# Designing a minibinder against a Microbacteriaceae 3-hydroxyacyl-CoA dehydrogenase

A phenylalanine is the only aromatic residue in the site addressed here on a 3-hydroxyacyl-CoA dehydrogenase from Microbacteriaceae. The site consists mostly of β-strands, with a charged stretch of helix to one side. The binder is a 63-residue miniprotein that meets it with two helices. All structures and outcomes below are computed, not measured, and real binding may differ.

Target sequence, possibly one domain of the enzyme: MPTLLNAAQSETAESVIPIRSRASSPERAPRSPFEADDFFDFQPSLREELPDPAPLLENLAKSAFEIIAGARDLDQIARWVTDPVYRDLLRRVILGTRVRRRNNAPVPRPRVSVMSMTMFEPRDGVIEATILLNTHPRVRAVAIRLEGLDKRWRASVLAVL

Starting binder: DDEEERRRELRARYFFLKSRLERVLRRMEEMGDDGDEESRKIMMELIKILRRVMRRLRREMAQ

Folding the sequences together gives this model.
């Protein structure tokens, strides 16, 4: 079509353009100073490829507390944590078991409920969250960092405070 | 060597928590007077916990 001057010719599209709807919205600029280096830190799954992190965060926080207390098997969350996190939790489980054995104490059966969760996303595919737990009667906090890889979240930091 | 590594781990945890505290304080300030009472109470409790843990870590790092 002529008409457009070749628009047709330049065709359909200013070829320069790209036409490729290549992702037309590219501004993923860092949002804060401490995020300035993040583009070298991760091999991402894009956030849109990852499931809602909130249910996993709640489950990990409650489970980690129960695991350290001796009431839940660490292997129940093994696939959701990195090797360093797994080893740290295992160390704490072993220490807690030794203390209970020395004191001839039973395994506790804690009641744990989530009171609140704060989340932020320092960069695409990374979630940092802090969960408040009521462990009856005390309030404890769990700090978690999730990183997306292969379309799954995995905790690279899991600290029961 | 083992003590040096322990001190390094304590320091890393301290600054990780400090960054987290700074974010909570900023969010509290952004909420201002318009936030609801429950949200404010929750953030205050979190601030108390973070400060307590950070104070303990500072003492451990000094020893």
């Amino acid at each position: 079509m002529p008409t457009l001057l070749n628009a047709a010719q330049s065709e359909t599209a200013e070829s320069v353009i790209p036409i490729r709807s290549r992702a037309s919205s590219p501004e993923r600029a860092p949002r804060s100073p401490f995020e300035a280096d993040d583009f070298f830190d991760f091999q991402p799954s894009l956030r849109e490829e990852l499931p809602d992190p909130a249910p996993l965060l709640e489950n990990l926080a409650k489970s980690a507390f129960e695991i350290i207390a001796g009431a839940r098997d660490l292997d129940q969350i093994a696939r959701w944590v990195t090797d360093p996190v797994y080893r740290d939790l295992l160390r704490r489980v072993i220490l807690g078991t030794r203390v209970r054995r020395r004191n001839n104490a039973p395994v506790p059966r804690p009641r744990v409920s989530v009171m609140s969760m704060t989340m932020f996303e320092p960069r695409d595919g990374v979630i940092e969250a802090t969960i408040l737990l009521n462990t009856h009667p005390r309030v404890r906090a769990v700090a978690i960092r999730l990183e997306g890889l292969d379309k799954r979240w995995r905790a690279s930091v899991l600290a029961v405070l | 060597d083992d003590e040096e590594e322990r001190r390094r781990e304590l320091r890393a945890r301290y600054f990780f928590l400090k960054s987290r505290l700074e974010r909570v304080l900023r969010r509290m300030e952004e909420m201002g007077d318009d936030g609801d009472e429950e949200s404010r109470k929750i953030m205050m409790e979190l601030i108390k916990i973070l400060r307590r843990v950070m104070r303990r870590l500072r003492r451990e790092m000094a020893q």

At the start, the binder's first helix sets Phe16 against target Ala143 and Val157, Leu17 against target Leu161, and Arg23 against that phenylalanine, Phe120. Binder Arg20 hydrogen-bonds to target Thr130 and the backbone of Ala129. The second helix presents Ile42, Glu45, Leu46, Ile49 and Val53 to a surface running from target Ser116 to Leu161. Each trial mutates the best design so far and is compared with it.

## 1. Leu46Ile

Leu46Ile, in the second helix, is predicted to improve binding. Leucine rests on target Thr130 and Leu132, while isoleucine also reaches Thr118, so it probably covers this modestly nonpolar patch better. The pose shifts, bringing binder Val24 onto target Phe120 and binder Arg13 near the like-charged target Arg92. The mutation is carried forward.

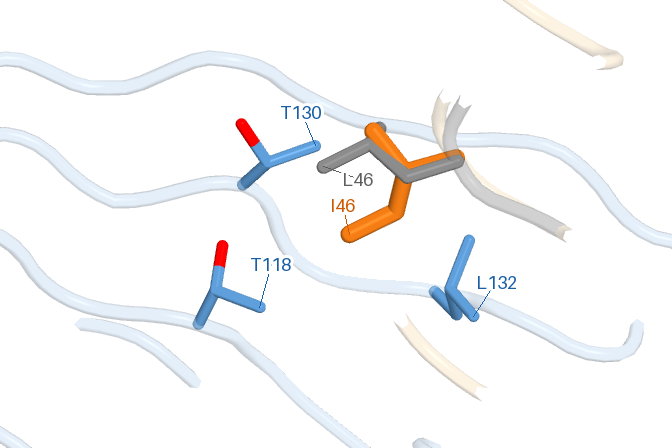
Leu46Ile by target Thr118, Thr130 and Leu132, with the old binder laid onto the new pose; the old side chain is gray, the new one orange and the target's residues blue. Here and below, any dashes link polar atoms that lie close in one sampled model; the text counts only contacts that most of the models share.

## 2. Arg11Tyr + Glu38Tyr

With Arg11Tyr + Glu38Tyr, predicted affinity decreases. Neither original residue has a steady contact, and of the tyrosines only Tyr38 grazes the target, at Met115 and Ser116. Binder Glu9 gains a salt bridge to target Arg91 and the second helix adds some packing, so the contacts do not explain the decline. Both mutations are dropped.

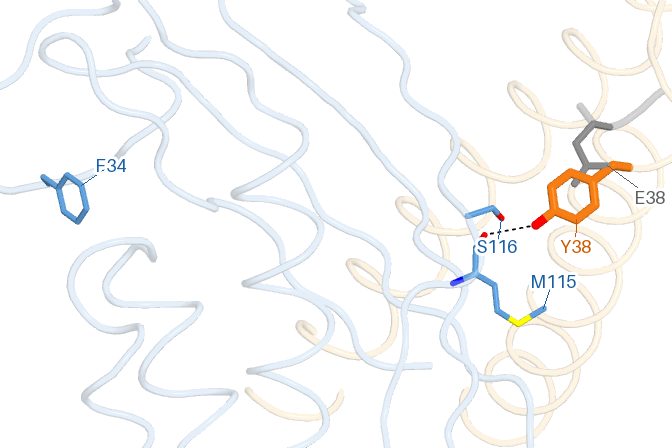
Glu38Tyr with target Phe34, Met115 and Ser116.

## 3. Ser19Lys + Val24Ala

Ser19Lys + Val24Ala is predicted to impair binding, although the variant cannot be placed on the target with confidence. Beforehand, binder Ser19 has no regular partner and Val24 lies against target Phe120. Alanine might be too short to reach that ring, but the two changes cannot be separated, and neither is kept.

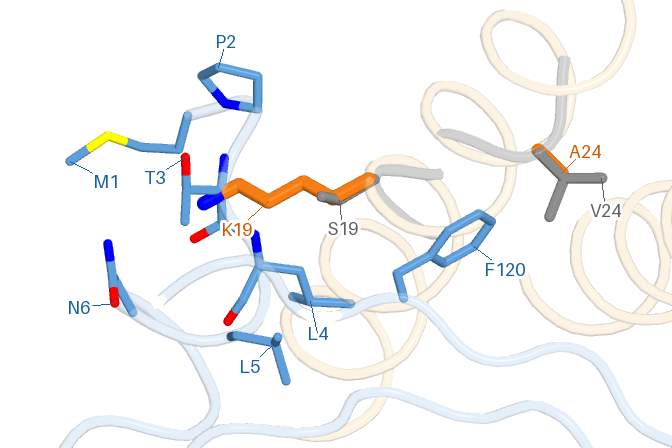
Val24Ala and Ser19Lys, with the variant laid onto the earlier pose, near target Phe120 and Met1 to Asn6.

## 4. Ile49Val

The modelled interface deteriorates with Ile49Val, and the resulting pose is uncertain. Binder Ile49 sits against target Val139, Arg140 and Ala141. Valine has the same branching but one carbon fewer, which suggests that the extra reach helps seat the second helix. Isoleucine stays.

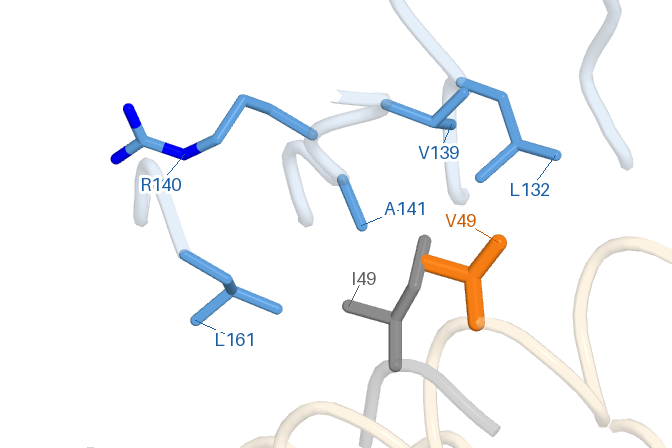
Ile49Val with target Leu132, Val139, Arg140, Ala141 and Leu161.

## 5. Phe15Tyr + Ile46Leu

Predicted affinity decreases for Phe15Tyr + Ile46Leu. Binder position 15 makes no lasting contact with either ring. Restoring Leu46 gives up target Thr118, and as the pose shifts, binder Val24 leaves target Phe120, though binder Arg20 pairs with target Glu128. This largely reverses trial 1, so position 46 is the likelier cause. The pair is discarded.

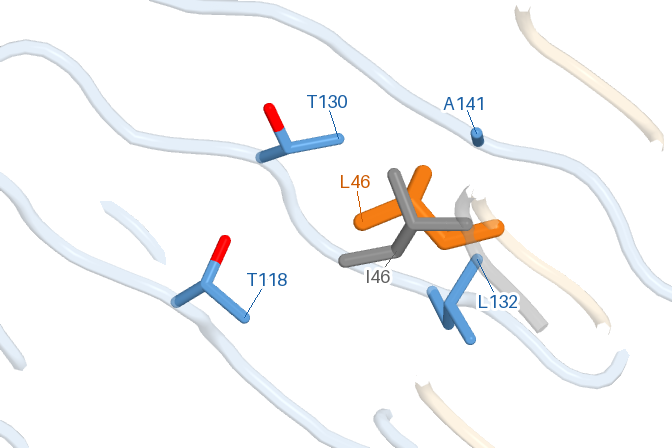
Ile46Leu with target Thr118, Thr130, Leu132 and Ala141.

## 6. Arg11Glu + Ile49Val

Arg11Glu + Ile49Val is expected to impair binding, again without a reliable pose. Binder Arg11 has no steady target partner to lose, whereas Ile49 covers target Val139 to Ala141. Ile49Val alone behaves the same way in trial 4 and could account for the result. Neither change is retained.

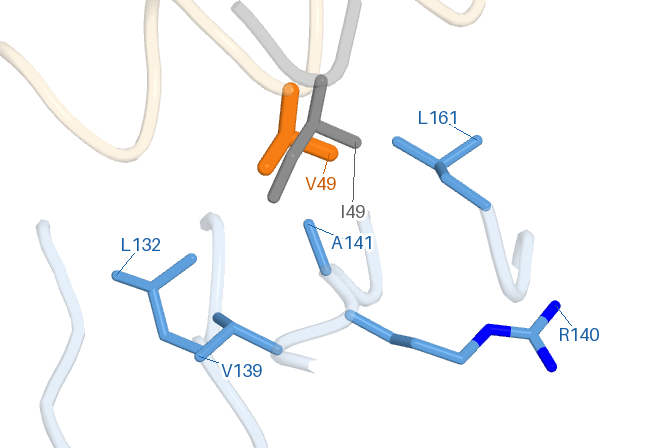
Ile49Val with target Leu132, Val139, Arg140, Ala141 and Leu161.

## 7. Asp1Met + Val53Ala

Asp1Met + Val53Ala is predicted to improve binding greatly. At the binder's N-terminus, aspartate holds no steady contact, but methionine lies against target Arg91, whose long side chain offers nonpolar surface. In the second helix, Ala53 keeps valine's contact with target Leu161.

The pose shifts, and binder Glu9 and Arg13 form salt bridges with target Arg91 and Asp88, respectively. Arg13 also meets target Ala159, while binder Val24 leaves target Phe120. The new methionine contact, the smaller residue at 53, or both may help the first helix settle against the target's helix. Both mutations are carried forward.

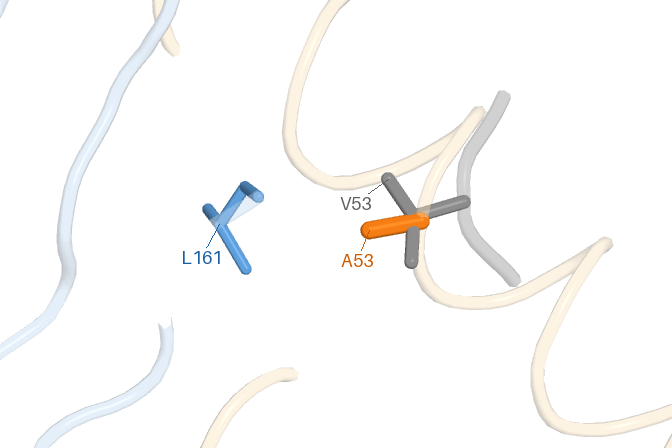
Val53Ala beside target Leu161.

## 8. Arg27Lys + Arg56Ala

Under Arg27Lys + Arg56Ala, the modelled interface deteriorates. Binder Arg27 leans on target Glu14 and hydrogen-bonds to its backbone, and lysine keeps neither interaction despite having the same charge. Ala56 loses arginine's faint touch on target Leu161. The lost hydrogen bond is a plausible cause, though it is not tested alone. Both arginines remain.

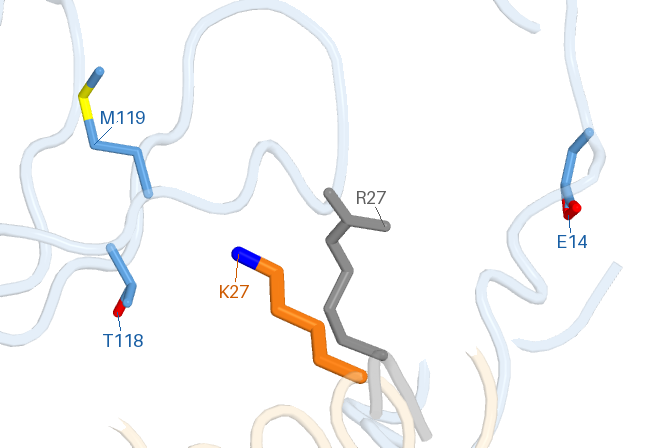
Arg27Lys with target Glu14, Thr118 and Met119.

## 9. Ala12Gly + Glu45Lys

Ala12Gly + Glu45Lys lowers predicted affinity. Binder position 12 has no steady contact either way, and Lys45 rests on target Leu132 and Val139 just as glutamate does, although the pose moves. The contacts offer no explanation. Glycine may loosen the first helix, or lysine may suit this arginine-rich target poorly. The pair is set aside.

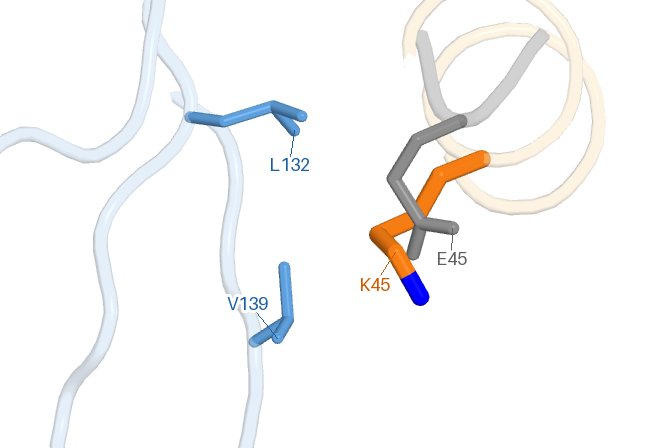
Glu45Lys with target Leu132 and Val139.

## 10. Arg23Tyr + Val24Lys

Predicted affinity decreases sharply with Arg23Tyr + Val24Lys. Binder Arg23 lies against target Phe120, but tyrosine finds no stable partner. Position 24 trades a marginal contact with target Glu14 for one with Thr118. As the pose shifts, binder Met1 and Glu9 lose target Arg91, and binder Ile42 loses target Ser116. The pair seems to unsettle the binder well beyond the mutated turn, and it is not kept.

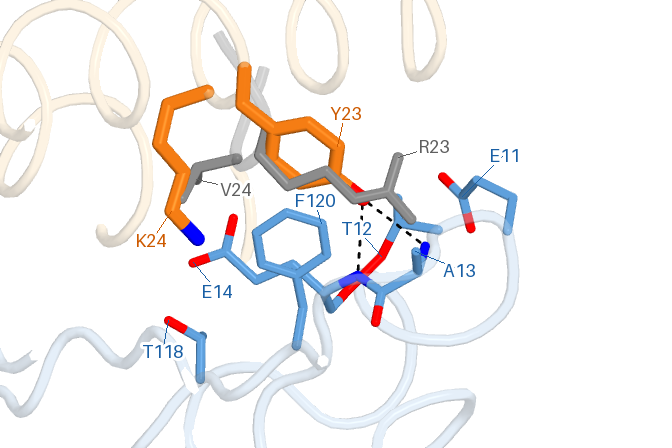
Arg23Tyr and Val24Lys with target Glu11 to Glu14, Thr118 and Phe120.

## 11. Ile46Phe

Ile46Phe is predicted to impair binding. The ring keeps isoleucine's target partners, Thr118, Thr130 and Leu132, and adds Ser116 and Ile131. However, the pose shifts: binder Met43 leaves target Val16 and binder Glu45 leaves target Val139, while binder Phe16 gains target Ile144. A bulky, rigid ring probably displaces the helix, so touching more of the target need not mean fitting it better. Ile46 stays.

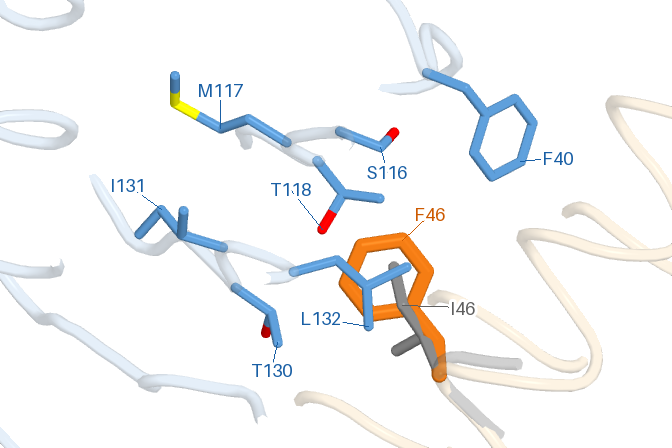
Ile46Phe with target Phe40, Ser116 to Thr118, and Thr130 to Leu132.

## 12. Ala12Leu

Ala12Leu leaves predicted affinity about the same. Neither residue at this first-helix position engages the target steadily, so the added hydrophobic bulk apparently has nothing to bury against. Alanine is retained.

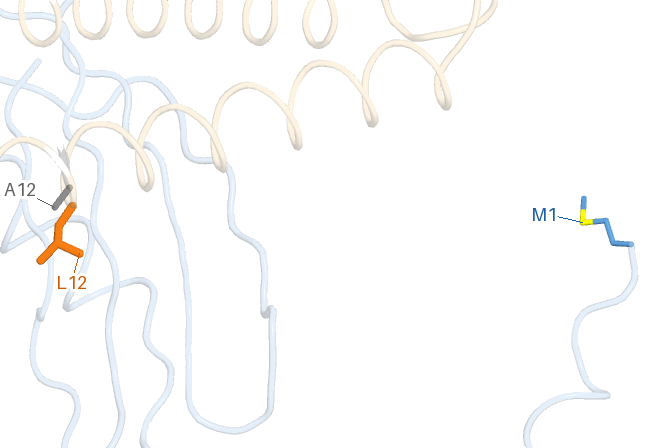
Ala12Leu with the target's Met1.

## 13. Phe16Trp + Arg23Val

The modelled interface deteriorates with Phe16Trp + Arg23Val. Binder Phe16 contacts target Glu128, Ala143, Arg145 and Val157, whereas tryptophan gives up Glu128 and Arg145 and picks up Ile144. Val23 still meets target Phe120. In the shifted pose, binder Arg27 hydrogen-bonds to the backbone of target Met119, and binder Met43 loses target Val16. The larger ring may fit less well, or valine may be a poor substitute for arginine against Phe120. Neither is adopted.

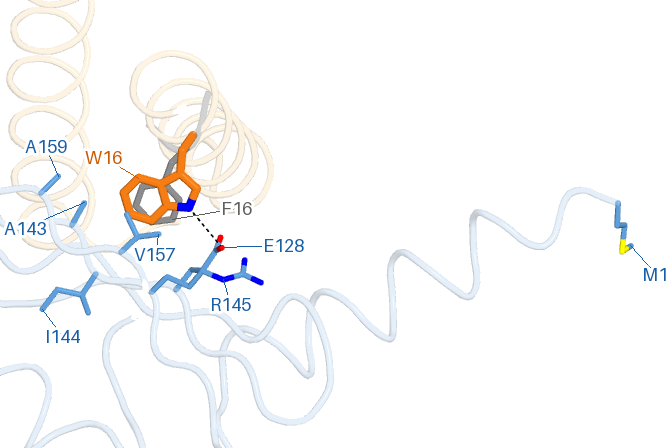
Phe16Trp with target Met1, Glu128, Ala143 to Arg145, Val157 and Ala159.

## 14. Arg20Leu

With Arg20Leu, predicted affinity increases. Binder Arg20 forms salt bridges with target Glu14 and Glu128, and leucine keeps only the packing against Glu128. The pose adjusts so that binder Phe16 reaches target Ile144, Arg23 reaches target Pro122 and Val24 returns to target Phe120, while binder Met43 leaves target Val16.

Burying a charge costs the loss of its surrounding water, which salt bridges do not always repay. A compact hydrophobic residue probably avoids that cost and lets its neighbours fit better. Leu20 is carried forward.

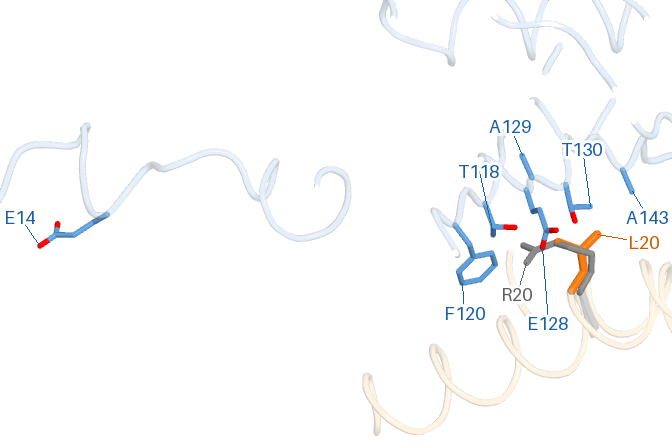
Arg20Leu with target Glu14, Thr118, Phe120, Glu128 to Thr130, and Ala143.

## 15. Glu9Asn

Glu9Asn makes little difference to predicted binding. The shorter, neutral asparagine loses the salt bridge to target Arg91 and forms no steady replacement. That ion pair therefore seems to contribute little, perhaps because water competes for both charges. The binder keeps Glu9.

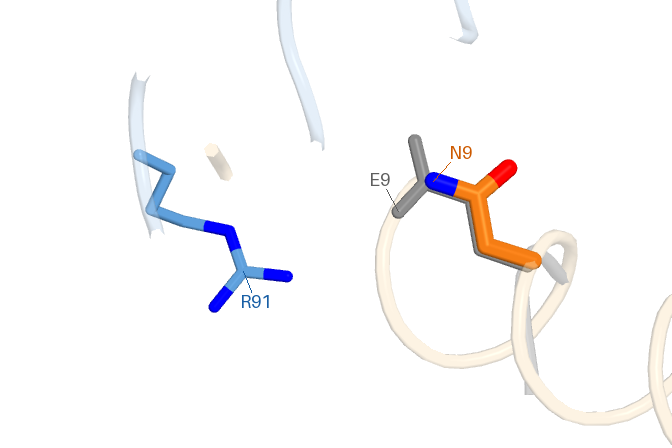
Glu9Asn beside target Arg91.

## 16. Ile46Met

Predicted affinity holds roughly level with Ile46Met. Methionine covers target Thr118, Thr130 and Leu132 like isoleucine and adds Met117. Elsewhere, binder Leu20 gains target Ala129 and Ala143, and binder Arg23 pairs with target Glu128, without clear benefit. A flexible chain seems to adapt to this patch better than the ring of trial 11. Ile46 remains in place.

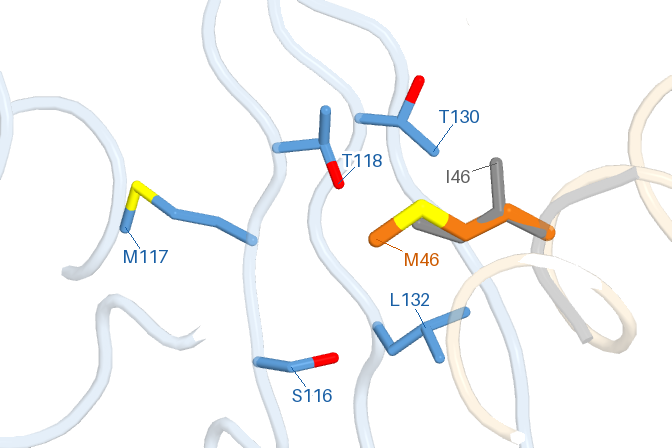
Ile46Met with target Ser116 to Thr118, Thr130 and Leu132.

## 17. Arg13Tyr

Arg13Tyr is predicted to impair binding severely. Binder Arg13 forms a salt bridge with target Asp88 and rests on Ala159, despite the nearby positive charge of Arg92. With tyrosine the binder takes a different pose, in which the ring meets target Leu4, Thr118 and Leu132 and hydrogen-bonds to Thr118 and the backbone of Thr130. These contacts belong to another arrangement altogether, suggesting that the arginine helps fix the binder's orientation. Arg13 stays.

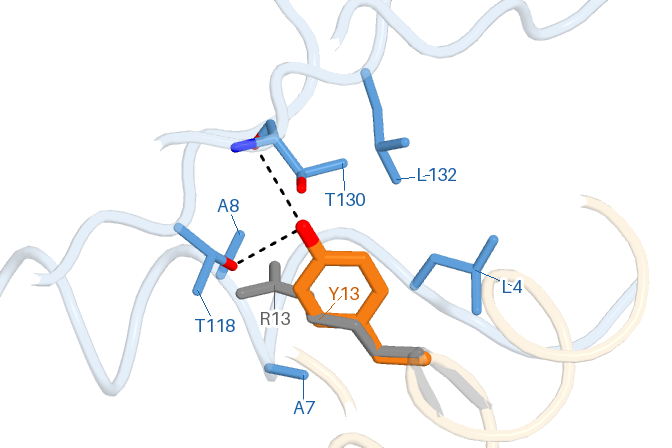
Arg13Tyr, with the old binder laid onto the new pose, near target Leu4, Ala7, Ala8, Thr118, Thr130 and Leu132.

## 18. Arg56Gly

The modelled interface is essentially unchanged in quality by Arg56Gly. Late in the second helix, neither residue has a steady target contact, and the only addition is binder Leu20 against target Ala129. This hints that Arg27Lys matters more in trial 8, though the design has changed since then. Glycine is not adopted.

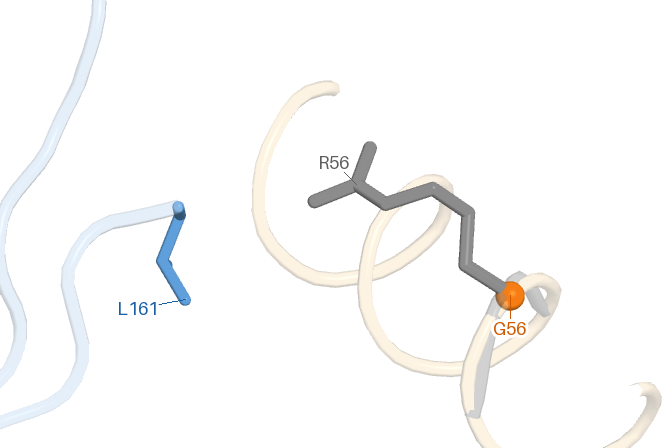
Arg56Gly with target Leu161.

## 19. Glu9Asn + Ile42Leu

For Glu9Asn + Ile42Leu, predicted binding stays about the same. Asn9 again loses the salt bridge to target Arg91. Binder Leu42 keeps isoleucine's contact with target Ser116 and adds Leu132, and binder Leu20 gains target Ala129. Since Glu9Asn is neutral alone, position 42 appears to accept either isomer. Neither mutation is carried forward.

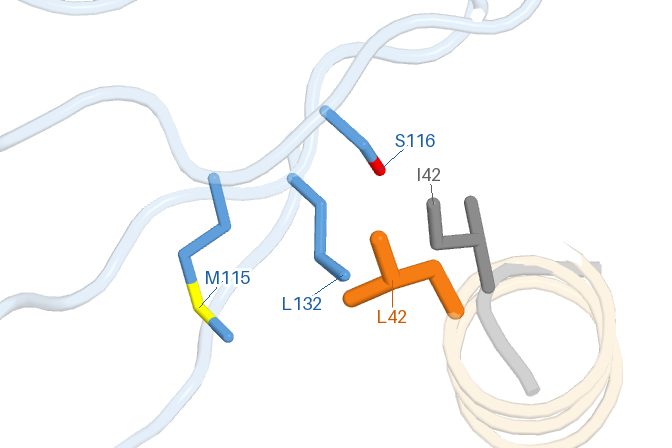
Ile42Leu with target Met115, Ser116 and Leu132.

## The final design and what the target wants

The best design overall comes from trial 14 and carries Asp1Met + Arg20Leu + Leu46Ile + Val53Ala. Its predicted binding is far better than that of the starting binder, and its interface is modelled with confidence.

Final binder: MDEEERRRELRARYFFLKSLLERVLRRMEEMGDDGDEESRKIMMEIIKILRRAMRRLRREMAQ

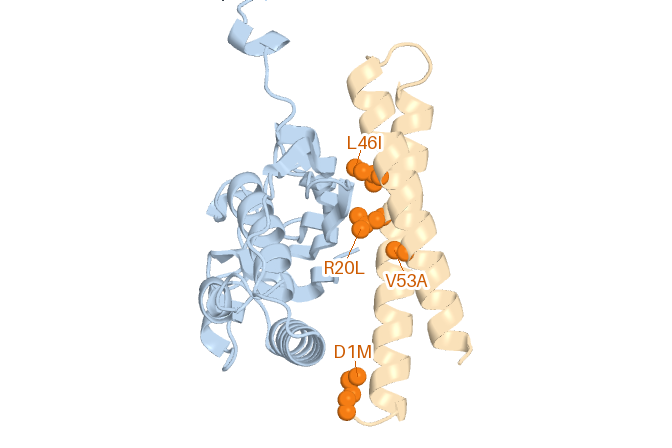
The final complex, with the target in pale blue, the binder in pale orange and the side chains that differ from the start as orange spheres.

The predictions favor hydrophobic side chains of well-matched size across the target's strands. On the binder's second helix, that means isoleucine or methionine at 46, over target Thr118, Thr130 and Leu132, and isoleucine at 49, against target Ala141 and Leu161. Position 42 takes isoleucine or leucine. Ala53 at target Leu161 and Met1 at target Arg91 are favored as a pair, with their separate contributions unknown.

On the first helix, the predictions favor leucine over arginine at 20, beside target Glu128, and arginine over tyrosine at 13, facing target Asp88. Binder Phe16 lies by target Ala143 and Val157, Leu17 meets target Leu161, and Arg23, Val24 and Arg27 gather around target Phe120. These look worth preserving, though the evidence is weaker: Leu17 is never varied, and the others change only in paired mutations.

The predictions argue against leucine or phenylalanine at binder position 46, valine at 49, and above all Arg13Tyr and Arg23Tyr + Val24Lys. They are largely indifferent to leucine at 12, glycine at 56 and the salt bridge from binder Glu9, so a contact gained or lost is not by itself a guide to a better design.